Substitutions in a nanobody modelled against ClpP1

A phenylalanine in a loop near the C-terminus is the landmark of the site considered here on ATP-dependent Clp protease proteolytic subunit 1 (ClpP1). Around it lie short hydrocarbon side chains, glutamines and charges of both signs. The binder is a nanobody (VHH). All structures and effects on binding come from a structure prediction model and are presumably reasonable estimates, but none has been measured.

Target sequence: MSNGFQMPTSRYVLPSFIEQSAYGTKETNPYAKLFEERIIFLGTQVDDTSANDIMAQLLVLEGMDPDRDITLYINSPGGSFTALMAIYDTMQYVRPDVQTVCLGQAASAAAVLLAAGAPGKRAVLPNSRVLIHQPATQGTQGQVSDLEIQAAEIERMRRLMETTLAEHTGKTAEQIRIDTDRDKILTAEEALEYGIVDQVFDYRKLKR

Starting nanobody: EVQLVESGGGLVQAGGSLRLSCVASGIDVEDYYLAWYRQPPGNERDWVATIGGDVSRYADSVKGRFTVSRDNAKNTLYLQMNSLEPEDTATYYCWDFPNQIWGQGTLVTVSS

Predicted structure:
Amino acid sequence: MSNGFQMPTSRYVLPSFIEQSAYGTKETNPYAKLFEERIIFLGTQVDDTSANDIMAQLLVLEGMDPDRDITLYINSPGGSFTALMAIYDTMQYVRPDVQTVCLGQAASAAAVLLAAGAPGKRAVLPNSRVLIHQPATQGTQGQVSDLEIQAAEIERMRRLMETTLAEHTGKTAEQIRIDTDRDKILTAEEALEYGIVDQVFDYRKLKR
Amino acid sequence: EVQLVESGGGLVQAGGSLRLSCVASGIDVEDYYLAWYRQPPGNERDWVATIGGDVSRYADSVKGRFTVSRDNAKNTLYLQMNSLEPEDTATYYCWDFPNQIWGQGTLVTVSS
Repeated sequence: MSNGFQMPTSRYVLPSFIEQSAYGTKETNPYAKLFEERIIFLGTQVDDTSANDIMAQLLVLEGMDPDRDITLYINSPGGSFTALMAIYDTMQYVRPDVQTVCLGQAASAAAVLLAAGAPGKRAVLPNSRVLIHQPATQGTQGQVSDLEIQAAEIERMRRLMETTLAEHTGKTAEQIRIDTDRDKILTAEEALEYGIVDQVFDYRKLKR
Repeated sequence: EVQLVESGGGLVQAGGSLRLSCVASGIDVEDYYLAWYRQPPGNERDWVATIGGDVSRYADSVKGRFTVSRDNAKNTLYLQMNSLEPEDTATYYCWDFPNQIWGQGTLVTVSS
């Protein structure tokens, strides 16, 4: 029953807390605190809105300190290829290394972002999953010339995804194409062996 | 407290070999992924190699020449560097990604 509230966001609860500063107290939240530590959290589907938010954060952190690493935490089901490439290009564009860490899942477009972290600075937690697959068609209908234009663009996107993953995994573009013909679901260890990440993080409390 | 201490650097002729060590405390190298980086003079740090579990990965520039290994009893990570070239001259660091901890580094100079 809709009793006048807006549709809930994908966020369950955003807690806030009070922090003391040189200028008095301020209210803040977990994502703002992470951002102060140069940590960007990609916890949603990759679309134009989330891509713009991630790109803006990358550029701001570069401007604040071009010599300190930025960390991108990823828990995402994937999303738009064009939004992915906007984030990807910005990650390669900014001066700081961008570390990537998967904290749950990195599917489709998000798996490409995970692999695109700086060499040696890509990681996954032990129970995470990584899914790679080819861009899907939407089953578009139309005149022959319209279908030809759409097919050419989809093939361009597929080749771009394949070469991008190949560059960051050490596989050939041909091997990527074979592996992504169907969904390929990787465990944390399999993602490491495939070359998407450089490490599988251990649980901190088990080492202390 | 996690600490990483590198050693084994020095001056070596091109074509020579050197083995670096990274002694860890506060973590167990057996259960951990650790990495070697190097910083050539006047340049940024570059990833060299990572070891963890049964997996080792190497940067293209060192594949076939460098080998990463570990000795769990000594809690020590090794980097065996063979067929050294002047381009391998750098300060070598080990790095603990989860804790964001670097060692102090050990200098390797490869003379022609």

Numbering runs sequentially along each chain and follows no antibody scheme. In the starting model, the nanobody's CDR3 rests against that phenylalanine, F201, and its neighbours. CDR1 reaches the target's K207, CDR2 meets L192 and D198, and the nanobody's framework residues Y37 and W47 cover the target loop around G120. Each mutant is built on the current lead, initially the starting design, and compared with it.

1. F97->Y, in CDR3, is predicted to bind worse. In the current lead, F97 lies among the target's Q99, V101, K121, R122, A123, Q199 and F201, whereas the mutant cannot be placed on the target with confidence. Tyrosine adds only a hydroxyl at the tip of the ring, so a plausible inference is that this enclosed spot offers too little room, or no partner, for a polar group pointing in that direction. F97 is retained.

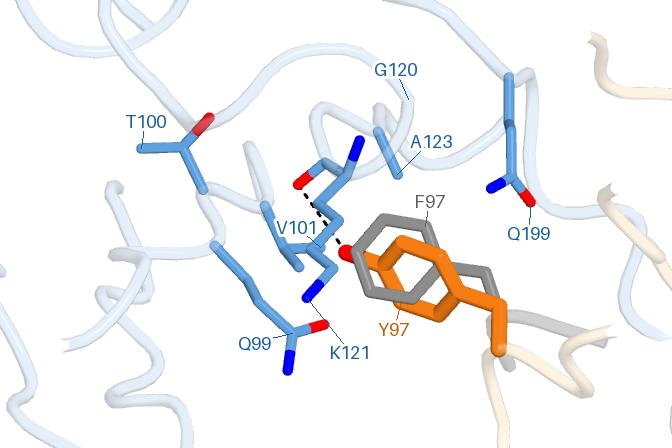
The F97->Y substitution among target residues including Q99, K121, A123 and Q199, with the old side chain in gray, the new one in orange and the target's residues in blue. In every panel, a dashed line is a polar contact in that particular model; the text counts only contacts that most of the models share.

2. With Q100->N, also in CDR3, predicted affinity is lower. The nanobody's Q100 hydrogen bonds to the target's Q99, and the mutant has no reliable binding mode. Asparagine keeps the amide but is one methylene shorter, which may leave it out of reach of that partner. The glutamine stays.

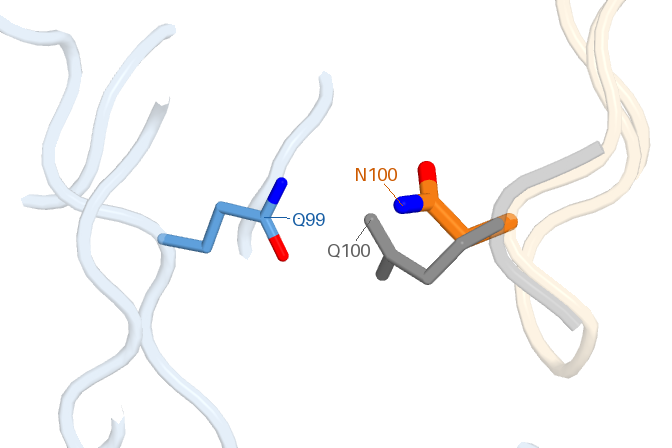
Q100->N beside target Q99, with the mutant laid onto the earlier design's pose.

3. D31->K and Y33->L in CDR1, together with R57->H in CDR2, come out behind in the prediction. In the current lead, D31 forms a salt bridge with the target's K207, and R57 forms one with D198 despite the like charge of target R122 nearby. Y33 hydrogen bonds to the target's E189 and lies against L192, Q199 and V200. The substitutions reverse a charge, remove an aromatic ring and shorten a basic side chain, and the modelled complex becomes uncertain. The loss cannot be assigned to any one of them, and none is kept.

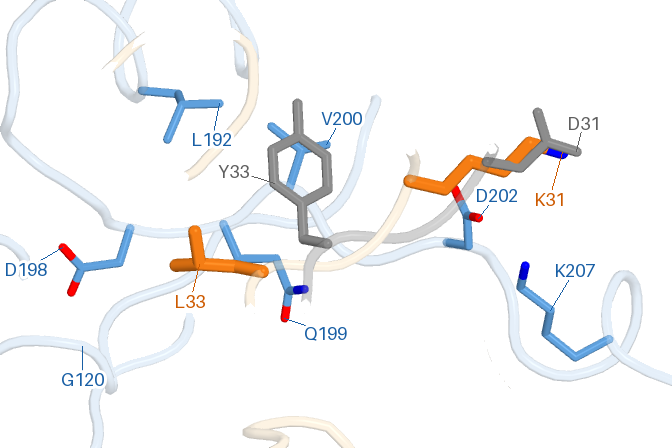
Y33->L and D31->K, with target residues including L192, Q199, V200, D202 and K207.

4. T50->N, in CDR2, leaves predicted affinity about the same. The threonine only grazes the target's D198 and Q199, while the longer asparagine hydrogen bonds to the D198 backbone. The nanobody's R57 also gains a hydrogen bond to the backbone of target L192. In exchange, D31 loses its packing against target K207, Y33 its bond to E189, and Y37 its bond to the G120 backbone. Gains and losses appear to cancel, and the current lead is unchanged.

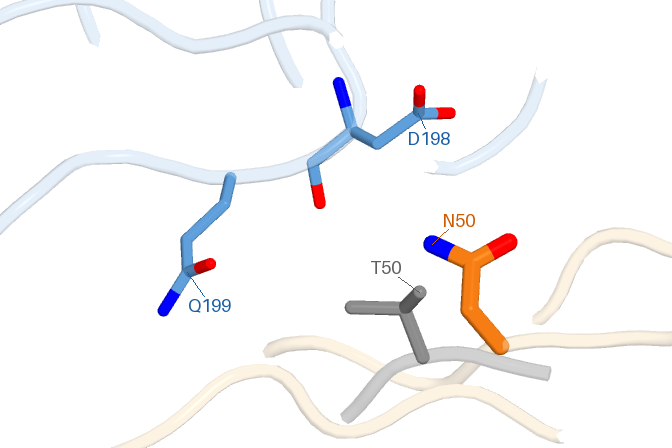
T50->N next to target D198 and Q199.

5. The predicted effect of Y33->H, in CDR1, is neutral. Histidine gives up the tyrosine's contacts with target E189 and L192 but stays against Q199 and V200. Its backbone hydrogen bonds to Q199, and its side chain to the V200 backbone. The nanobody's D31 meanwhile comes close to the like charge of target D202. A smaller polar ring seems able to stand in for tyrosine without net benefit, and Y33 remains.

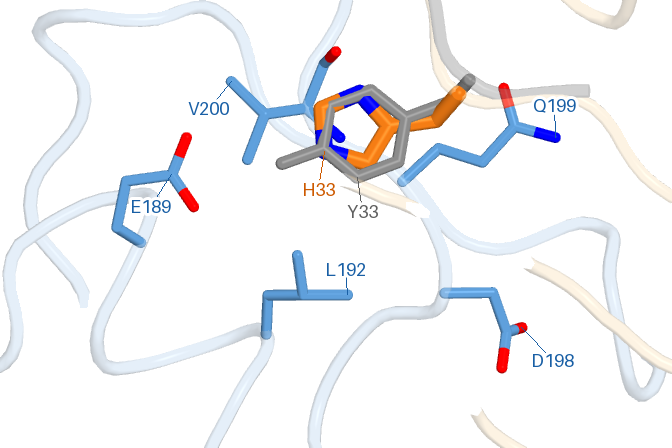
Y33->H with target E189, L192, D198, Q199 and V200.

6. D31->R, in CDR1, comes out level in the prediction. The aspartate pairs with the target's K207, whereas the arginine lies against D202 and forms a salt bridge there. Because this part of the target presents both charges, one ion pair can apparently replace the other. The substitution is not adopted.

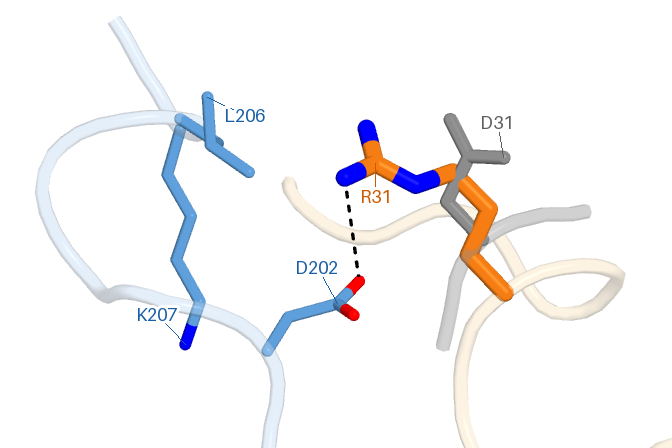
D31->R with target D202, L206 and K207.

7. D31->Y, at the same position, is predicted to diminish binding. The current lead has the salt bridge to target K207, and the mutant has no well-defined position on the target. Unlike aspartate or arginine, a bulky, uncharged ring can form an ion pair with neither K207 nor D202, which may account for the difference. D31 is kept.

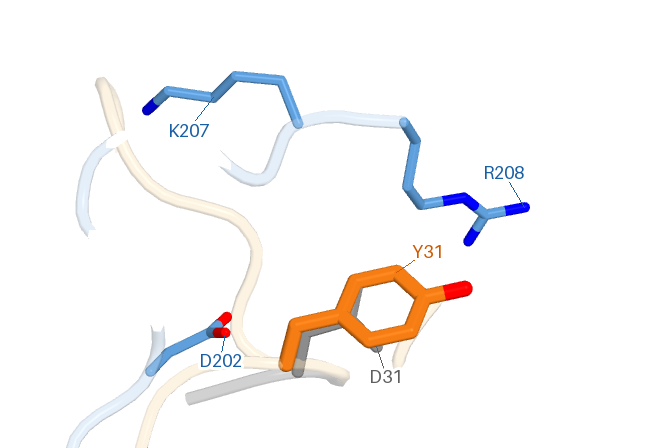
D31->Y near target D202, K207 and R208.

8. For Y33->I, in CDR1, the predicted effect is negative. Isoleucine cannot make the tyrosine's hydrogen bond to target E189, and its branched shape differs from the flat ring that rests on L192, Q199 and V200. No dependable complex is obtained. Since histidine is tolerated and the leucine-containing mutant also falls behind, the position probably favors a ring able to hydrogen bond over a purely aliphatic side chain. Y33 stays.

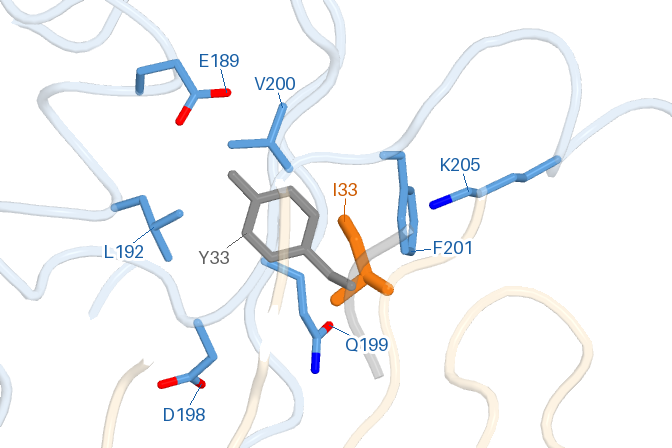
Y33->I among target residues including E189, L192, Q199, V200 and F201.

9. Predicted affinity is lower for the combination of D31->Q in CDR1 with F97->V and N99->D in CDR3. Glutamine removes the charge that pairs with target K207, and valine is much smaller than the ring lodged between target K121, A123, Q199 and F201. The nanobody's N99 has no persistent contact to lose. The model finds no trustworthy arrangement, and although the missing ring is a reasonable suspect, the effects are not separated. All three substitutions are discarded.

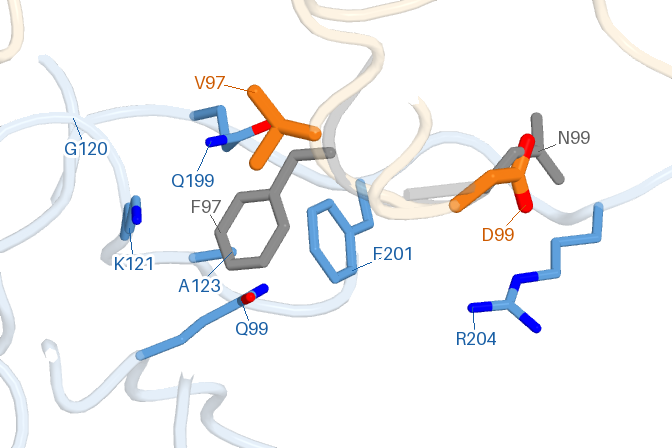
F97->V and N99->D, with target residues including Q99, K121, A123, F201 and R204.

10. T50->N in CDR2, combined with F97->W and P98->L in CDR3, is predicted to bind far better. W97 keeps the phenylalanine's neighbours on the target, except V101, and adds a hydrogen bond to Q99, as suits a broad ring carrying an NH donor. L98 stays against target F201 but lacks the proline's backbone hydrogen bond to R204. N50 again bonds to the backbone of target D198, and R57 now packs against that residue. Y33 leaves the target's E189, L192 and V200 for F201 and a hydrogen bond to the D202 backbone. T50->N is neutral alone, so the gain presumably needs one or both CDR3 substitutions, but neither is tested separately. This mutant becomes the current lead.

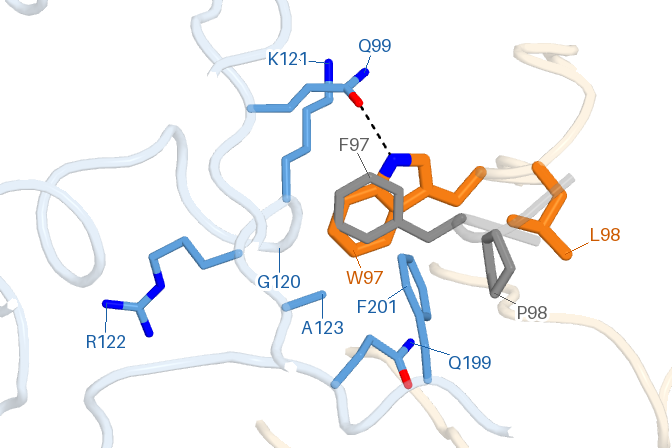
F97->W and P98->L, with target residues including Q99, K121, R122, A123, Q199 and F201.

11. I51->L, in CDR2, is predicted to boost binding. Both isomers make only marginal contact with the target's Q199, so direct packing does not explain the result. The neighbouring nanobody residue N50 gains a hydrogen bond to the backbone of target G120, suggesting that the altered branching at position 51 adjusts how CDR2 sits. L51 is carried forward.

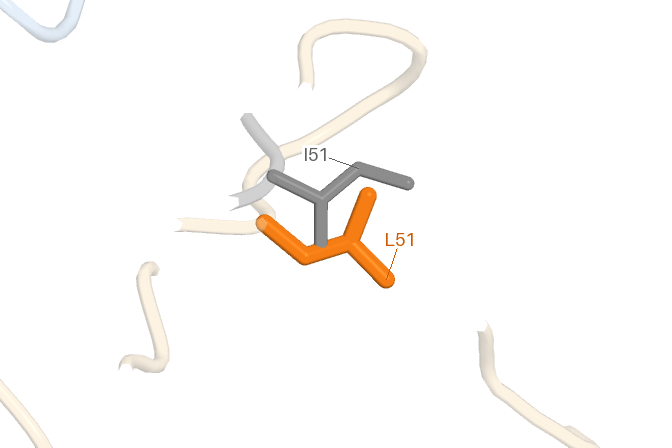
I51->L, with no target residue close enough to be drawn.

12. N50->V, in CDR2, falls far behind in the prediction. In the current lead, N50 sits against the target's G120 and hydrogen bonds to its backbone, while the mutant cannot be confidently positioned. Glycine leaves the main chain accessible to an amide, and valine has no polar group to offer it. Threonine and asparagine perform alike in the starting design, so the likely preference is for a small polar side chain, with the amide's role depending on its surroundings. N50 is retained.

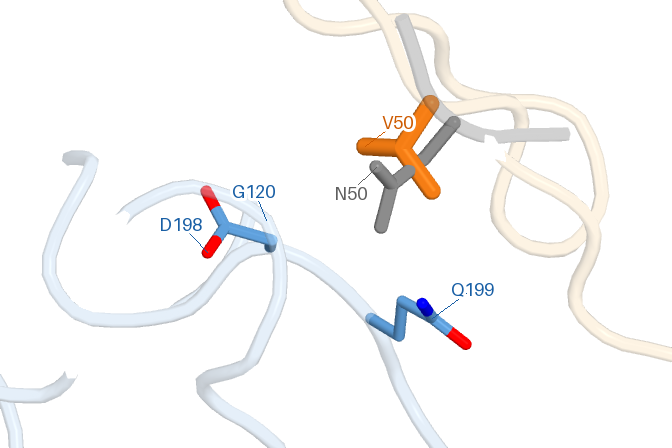
N50->V with target G120, D198 and Q199.

13. Y32->V, in CDR1, makes no appreciable difference to predicted affinity. Y32 touches the target's K207 in the starting design but has no lasting target contact in the current lead, and valine makes none either. The ring appears dispensable at this stage, though the current lead stays as it is.

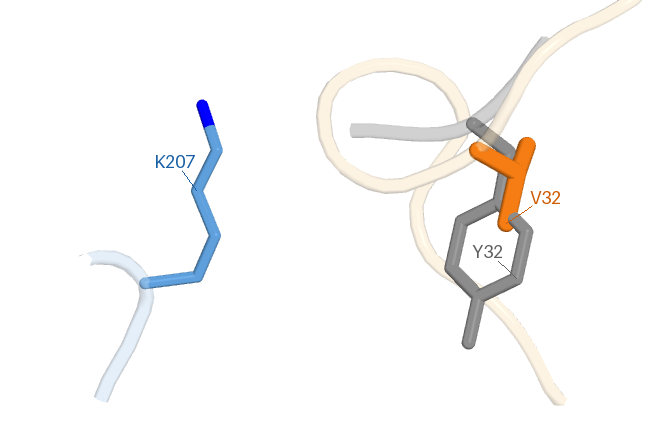
Y32->V near target K207.

14. With Y32->A, at the same position, predicted affinity is higher. Alanine, like the tyrosine, has no stable contact with the target. The differences appear in CDR2, where V55 gains packing against target Q199 and R57 a hydrogen bond to the V197 backbone. As valine gives no such gain, a very small side chain may let the loops settle more closely, although the contacts do not show how. This mutant is the new current lead.

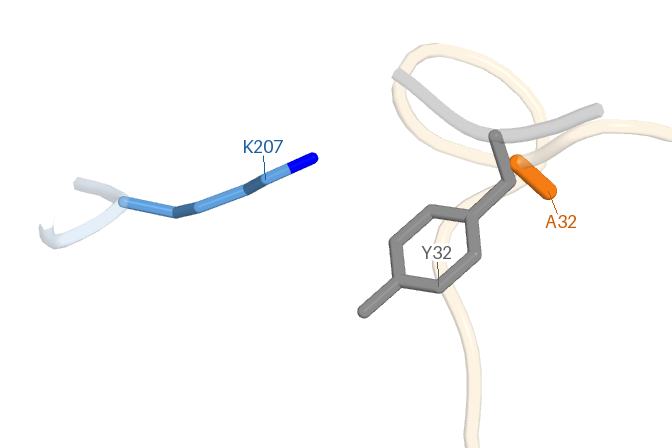
Y32->A near target K207.

15. L51->F, in CDR2, is predicted to bind about as well as the current lead. Phenylalanine, like leucine, only brushes the target's Q199. The nanobody's V55 loses its contact with Q199, and R57 its bond to the V197 backbone, with no clear cost, which cautions against crediting those contacts alone for the preceding gain. L51 is kept.

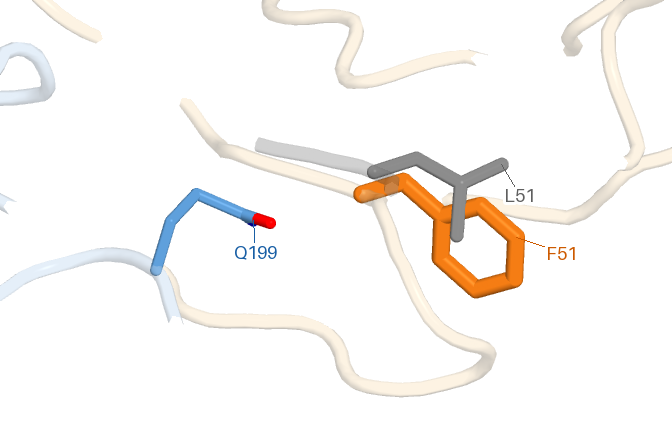
L51->F beside target Q199.

The best design overall is mutant 14, which carries Y32->A, T50->N, I51->L, F97->W and P98->L. It is predicted to bind far better than the starting nanobody, and its interface is modelled with confidence.

Final nanobody: EVQLVESGGGLVQAGGSLRLSCVASGIDVEDAYLAWYRQPPGNERDWVANLGGDVSRYADSVKGRFTVSRDNAKNTLYLQMNSLEPEDTATYYCWDWLNQIWGQGTLVTVSS

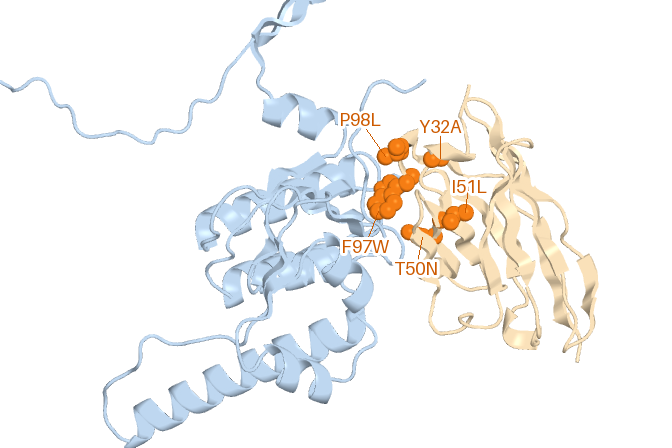
The whole final complex, with the target in pale blue, the nanobody in pale orange and the side chains that differ from the start as orange spheres.

Against this target, the predictions favor a large aromatic side chain at nanobody position 97, enclosed by target K121, R122, A123, Q199 and F201. The best design has tryptophan there, introduced together with L98, and both W97 and the nanobody's Q100 hydrogen bond to target Q99. Exposed target backbone is the other recurring partner: N50 bonds to G120, Y37 to P119, Y33 to D202, and R57 to L192 and V197, with R57 also forming a salt bridge to D198. The nanobody's W47, W95 and V55 supply packing against the G120 loop, K121 and L192, respectively, though none is varied here.

Position 33 appears to want a ring that can hydrogen bond, and position 31 accepts aspartate or arginine. Away from direct contact, the predictions favor alanine at 32 and leucine at 51, where phenylalanine does about as well. They disfavor tyrosine at 97 or 31, isoleucine at 33, a shortened amide at 100 and, most strongly, valine in place of the polar N50.